A protein surface that mixes exposed aromatic and aliphatic side chains with charged ones poses a double problem: a binder must cover the nonpolar groups while leaving the charges with partners or with water. The target here, a Streptomyces RelE/ParE family toxin of a type II toxin-antitoxin system, presented such a surface, formed mostly by β-strands.

Target sequence: MTNDGLMGPPWQIDYVEAARTYRDSLPAEVRDRFREALIDILTAKDPYRPGEQVRVQPIRSTLFRGPHVLFFDGSRGWARFVFVRRTADPQIVVEELFWQ

Starting minibinder, 70 residues: GLTAAEEFDLVGRNVDPRHRDIWDQLVQVFERYVERSAEERGPLTEAQTAKALLFVIATFRRKVAEAEAQ

Predicted structure:
């Protein structure tokens, strides 16, 4: 397999610097719950109807790209994110992350 | 010093119109957080509210600083 990105998962999750730093400060189990919630969005047929424990809502925009808010861990945390469209590798960029 | 709620109100009252959209989006998310907590676990405690409000204020200030550095 080449290095050009055709191997591995089809979805990429990226973070702006402040959100990445905040993610790294969280307990491991909370990070895992958050990552699972993001994967549920990436695999959902309708991003406004993800799994029962995850809710995605647009913020001031009806564009698919967003921004959107995801509530996770029984709504103890939230993340603001956008979709970045790519022909081969759709991505989510997390812009803000908060957990109580 | 000001409580988190007092600082939140003061910041909101003094938002530059150029940054109003940034502030309004953050406030909308905070309001949804309050609403979802009440639905799922019960009203936020004062400490939880303060922590979330301070996060909103800090995030707003960072985004304004980034915008003004342009």
């Amino acid at each position: 397999m080449t290095n050009d990105g055709l191997m591995g998962p089809p979805w990429q999750i990226d973070y702006v610097e402040a959100a990445r730093t905040y993610r790294d400060s969280l307990p491991a189990e909370v990070r895992d719950r958050f990552r699972e919630a993001l994967i549920d969005i990436l695999t959902a047929k309708d991003p406004y109807r993800p799994g029962e424990q995850v809710r995605v809502q647009p913020i001031r925009s009806t564009l698919f790209r967003g921004p959107h808010v995801l509530f996770f861990d029984g709504s103890r945390g939230w993340a603001r994110f956008v979709f970045v469209r790519r022909t081969a590798d759709p991505q989510i960029v997390v812009e803000e992350l908060f957990w109580q | 010093g000001l409580t988190a709620a007092e600082e939140f109100d003061l910041v909101g009252r003094n938002v530059d119109p150029r940054h109003r959209d940034i502030w309004d989006q953050l406030v909308q998310v905070f309001e949804r957080y309050v609403e979802r907590s009440a639905e799922e676990r019960g009203p936020l405690t004062e400490a939880q509210t303060a922590k979330a409000l301070l996060f909103v204020i800090a995030t707003f200030r960072r985004k304004v600083a980034e915008a003004e550095a342009q």

The binder met the target with its second and third helices. Every structure and every effect on binding described here came from computation, with nothing measured in the laboratory. Each design was made from, and compared with, the best one so far, called the baseline.

The first design, R36Y+F55P, was a far poorer predicted binder. In helix 2, Arg36 had hydrogen-bonded to target Ser75, and in helix 3, Phe55 had rested against target Trp78, Leu97 and Phe98. The mutant could not be placed reliably on the target. Proline probably disrupted the helix, although the two mutations were not separated.

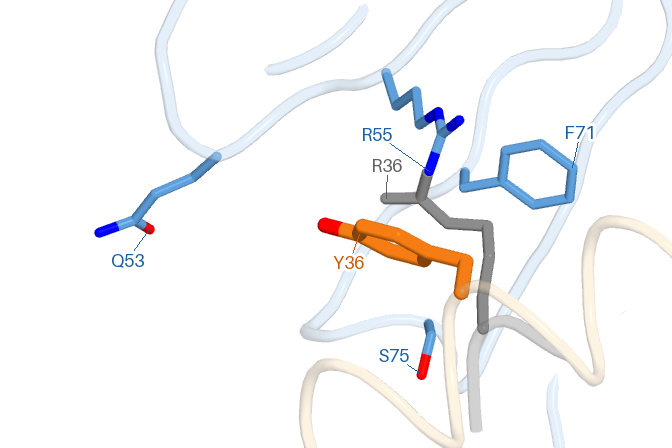
R36Y beside target Arg55, Phe71 and Ser75, with the old side chain gray, the new one orange and target residues blue. Dashes in these pictures mark polar contacts in a single prediction; some don't hold up in repeat predictions, and the text doesn't count them.

R32L, in helix 2, was predicted to improve binding and became the baseline. Arginine had hydrogen-bonded to target Gln57 and the backbone of Pro58. Leucine gave up those bonds but still lay against target Gln57 and Phe71, while binder Asp24 and Gln28 gained polar contacts with target Arg60. A nonpolar side chain may have suited the aromatic ring better, and it removed a positive charge facing an arginine-rich surface.

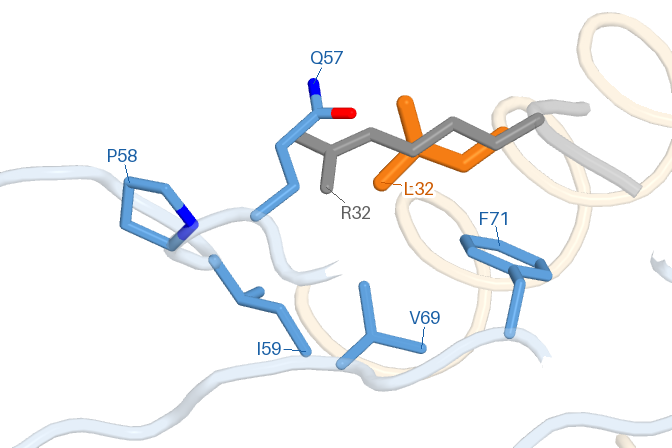
R32L with target Gln57, Pro58 and Phe71.

F55G was predicted to impair binding severely. The ring had contacted target Tyr22, Trp78 and Phe98, and without it no dependable binding mode emerged. Glycine presumably left these aromatic residues uncovered and may also have loosened helix 3.

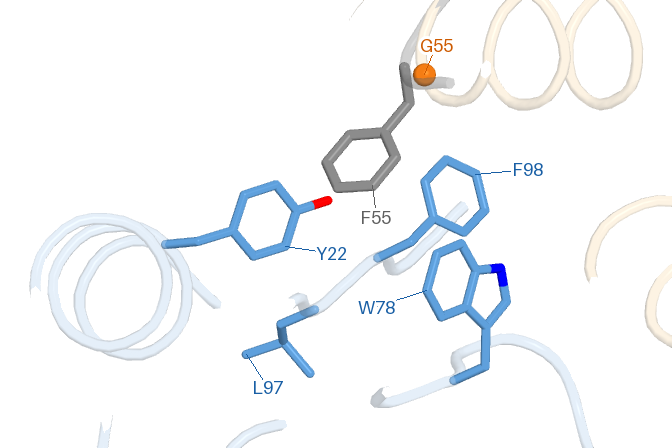
F55G among target Tyr22, Trp78, Leu97 and Phe98.

For A52V+T59H, both in helix 3, the predicted effect was strongly negative. Valine touched target Phe98 as alanine had. Histidine kept threonine's contact with target Glu96 and added a hydrogen bond, but binder Lys63 lost its salt bridge to that glutamate. Either this loss or crowding by the larger side chains could have been responsible.

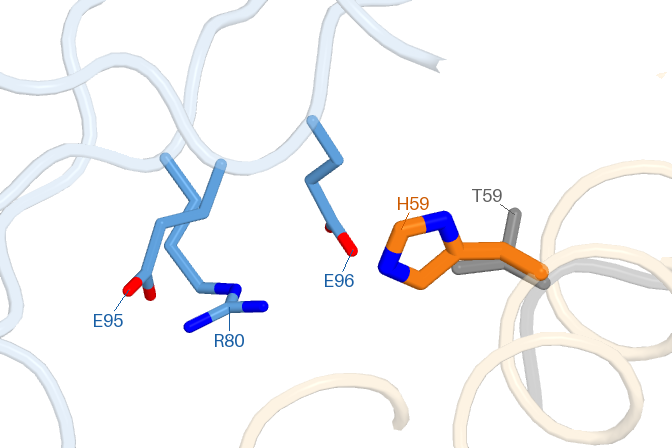
T59H near target Arg80, Glu95 and Glu96.

V29I was computed to be favorable and was carried forward. From helix 2, valine had reached target Ile59 and Trp78. Isoleucine, one carbon larger, also reached target Val69 and Arg80, which suggested that it filled spare room over the strands.

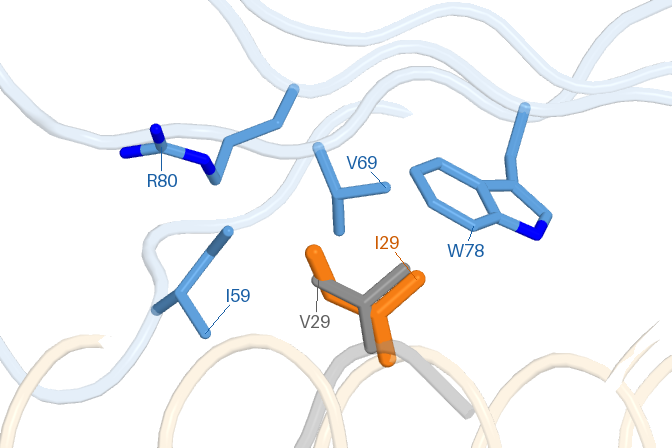
V29I with target Ile59, Val69, Trp78 and Arg80.

Q25R+E40H, both in helix 2, was predicted to diminish binding greatly. Gln25 had lain against target Ile59 and Arg60 and hydrogen-bonded to Arg80, whereas arginine retained only the Ile59 contact. His40 preserved glutamate's hydrogen bond to target Ser75 but not its salt bridge to Arg55. Both mutations made the binder more positive near target arginines, a likely source of the penalty.

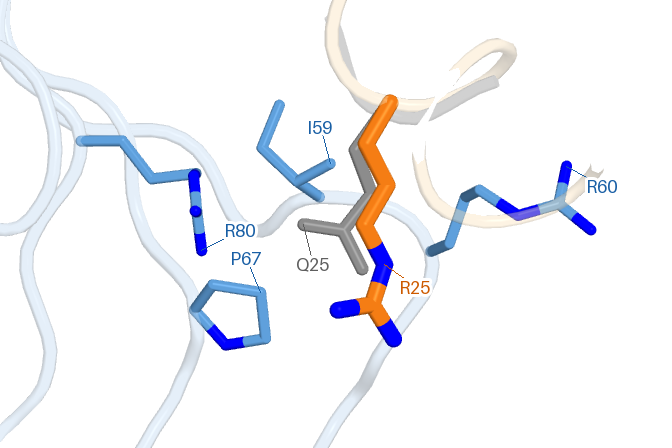
Q25R near target Ile59, Arg60 and Arg80.

F55H left predicted binding about the same and was not adopted. Histidine maintained the contacts with target Tyr22, Trp78 and Phe98 and added a hydrogen bond to the backbone of Leu97. Set beside the glycine result, this implied that a flat ring mattered here, even a polar one.

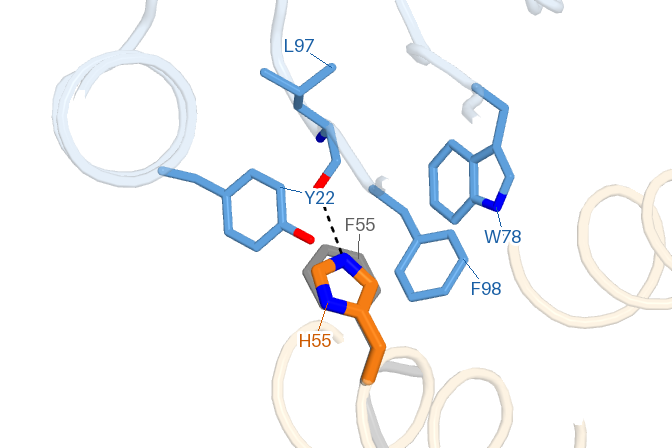
F55H among target Tyr22, Trp78, Leu97 and Phe98.

Y33M, in helix 2, was computed to be highly unfavorable. Tyrosine had leaned on target Trp78 and Phe98, and methionine touched both of these as well as Phe71. The contacts alone did not explain the result, though a flexible chain may have been a poor substitute for a rigid ring.

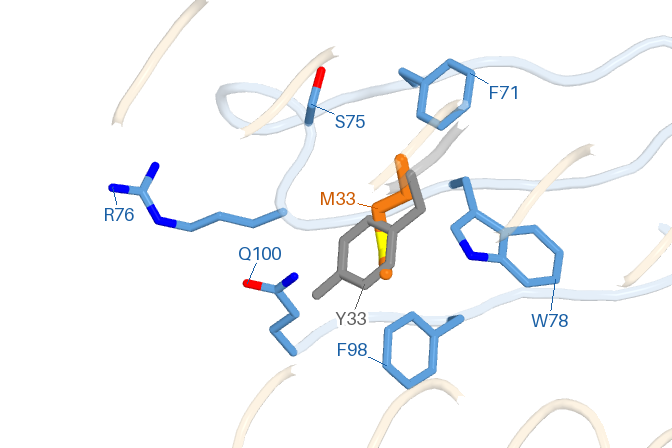
Y33M with target Phe71, Trp78, Phe98 and Gln100.

With K51M, in helix 3, the predicted effect was neutral, and the baseline stood. Lysine had touched target Gln100 and hydrogen-bonded to its backbone. Methionine settled against target Phe98 instead, while binder Gln48 took up contact with Gln100, apparently an even exchange.

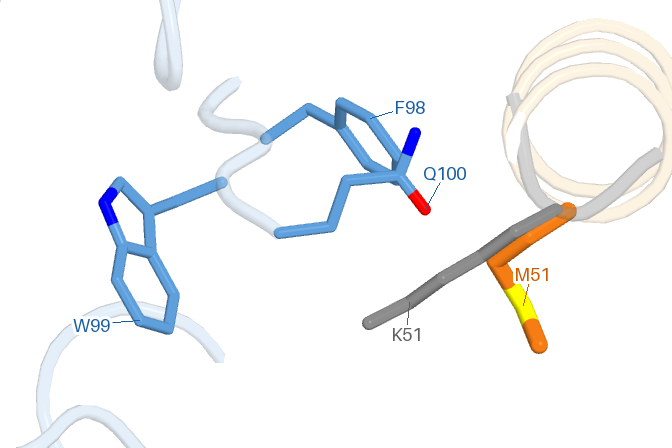
K51M beside target Phe98, Trp99 and Gln100.

R36N+S37R, in helix 2, was predicted to boost binding, and both mutations entered the baseline. Asn36 stayed against target Phe71 and hydrogen-bonded to Arg55, where arginine had bonded to Gln57. Ser37 had made no lasting contact, but Arg37 lay along target Arg76 despite their like charges. Binder Glu39 also gained a salt bridge to target Arg55. A neutral amide may have been a better neighbor for Arg55, but neither mutation was tested alone.

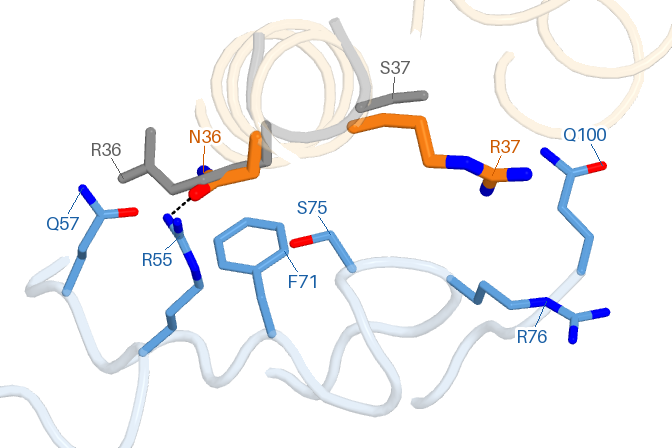
R36N+S37R with target Arg55, Gln57, Phe71 and Arg76.

I29L gave a poorer predicted binder. Leucine still met target Ile59, Trp78 and Arg80 but no longer reached Val69, and binder Leu32 lost contact with target Gln57. Since leucine and isoleucine are isomers, the difference probably lay in shape, with the β-branched chain fitting better.

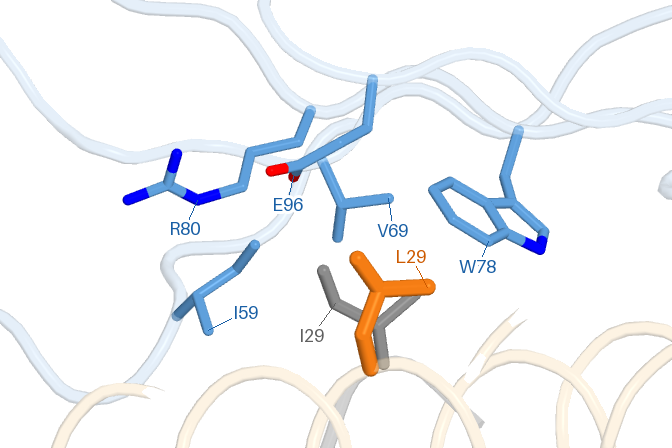
I29L with target Ile59, Val69, Trp78 and Arg80.

The predicted effect of Q25K+A52D was sharply negative. Gln25 had hydrogen-bonded to target Arg80 and Ala52 had sat against target Phe98, but the mutant yielded no trustworthy complex for comparison. A lysine near arginines and a carboxylate pressed against an aromatic ring were both plausible liabilities.

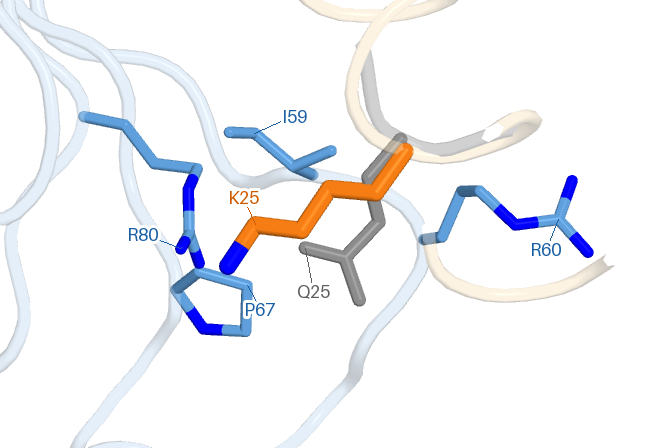
Q25K, overlaid on the baseline pose, near target Ile59, Arg60 and Arg80.

R41A, in helix 2, made little difference to predicted binding and was not kept. Arginine had contacted target Gly74 and the like-charged Arg76. Alanine still touched Arg76 and formed a backbone-to-backbone hydrogen bond with Gly74, while binder Arg37 replaced Tyr33 as a hydrogen-bond partner of target Gln100.

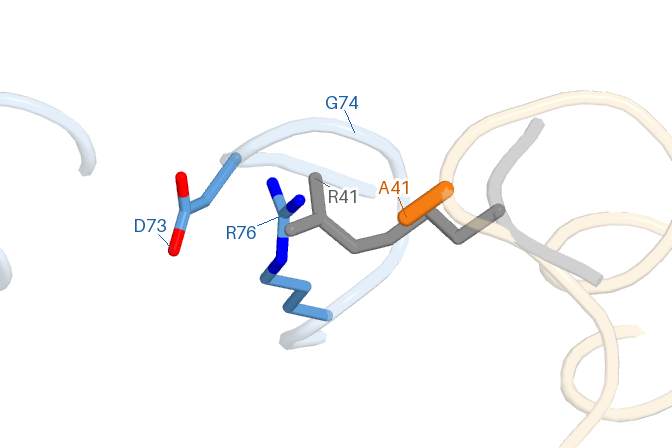
R41A beside target Asp73, Gly74 and Arg76.

R41G was also computed to be roughly neutral, leaving the baseline unchanged. Glycine only grazed target Gly74 and lacked the contact with Arg76, and binder Arg37 again bonded to target Gln100. The long side chain at position 41 thus appeared dispensable.

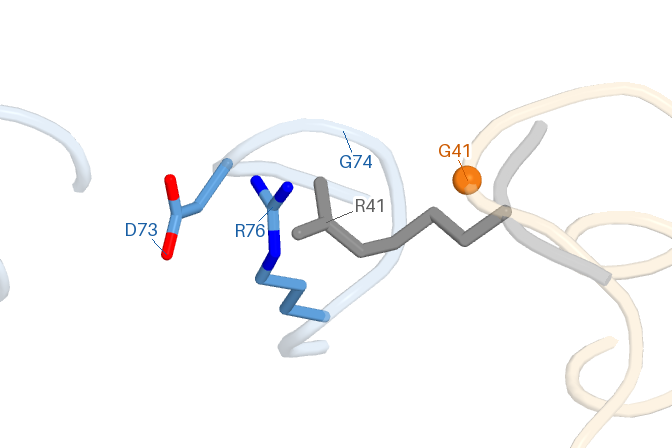
R41G beside target Asp73, Gly74 and Arg76.

K51W was neither a clearly better nor a clearly poorer predicted binder, so lysine stayed. In this baseline Lys51 already touched target Phe98, and tryptophan did the same. Its larger surface found no additional partner.

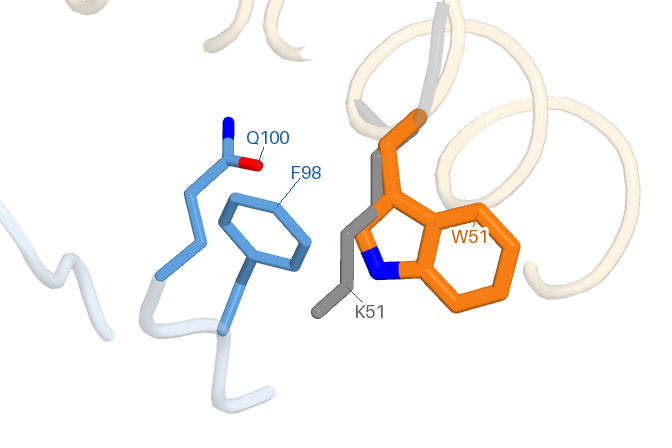
K51W with target Phe98 and Gln100.

R41Y+R62N was predicted to impair binding greatly. Tyr41 retained the contacts with target Gly74 and Arg76 and hydrogen-bonded to both. In helix 3, Asn62 lost the contact that arginine had made with target Ala18, and elsewhere binder Tyr33 parted from target Phe71 and Gln100. The tolerance of position 41 cast suspicion on R62N, but only small replacements had been tried there alone, so the bulky tyrosine could not be excused.

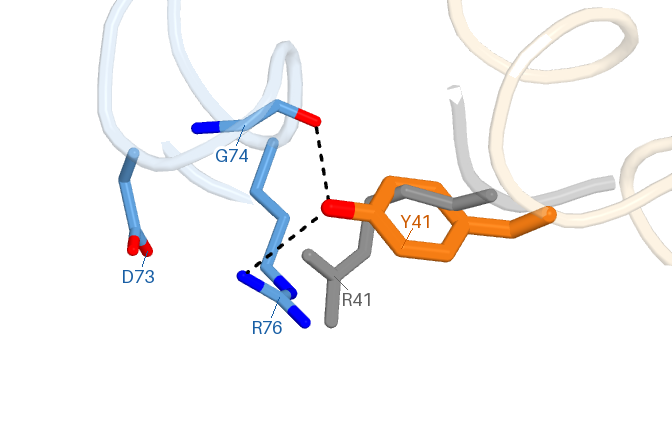
R41Y beside target Asp73, Gly74 and Arg76.

The best design overall carried V29I+R32L+R36N+S37R. It was a far better predicted binder than the starting protein, and its interface was modelled with confidence.

Final sequence: GLTAAEEFDLVGRNVDPRHRDIWDQLVQIFELYVENRAEERGPLTEAQTAKALLFVIATFRRKVAEAEAQ

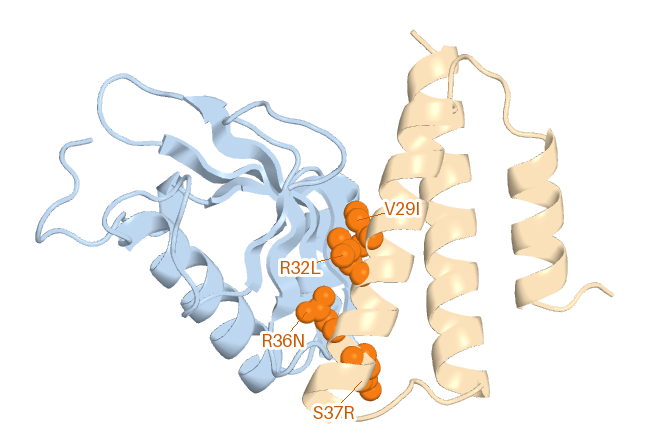
The final complex, with the target pale blue, the binder pale orange and the side chains that differ from the start as orange spheres.

The predictions favored a binder with a closely fitted nonpolar center over target Ile59, Val69, Phe71, Trp78 and Phe98. On the binder, this meant isoleucine at 29, leucine at 32, tyrosine at 33 and a ring at 55, either phenylalanine or histidine. Around that center, the favored design met the target's arginines largely with amides and acids: Gln25 for target Arg80, Asp21 and Asp24 for target Arg60, and Asn36 (introduced together with Arg37), Glu39 and Glu40 for target Arg55. Binder Lys63 paired with target Glu96, while binder positions 41 and 51 tolerated every single mutation tried.

The clearest changes to avoid were removing the ring at 33 or 55 and moving the branch point at 29. On the less direct evidence of paired mutations, the predictions also disfavored a positive charge at 25, loss of the acid at 40, larger residues at 52 and 59, and shortening Arg62.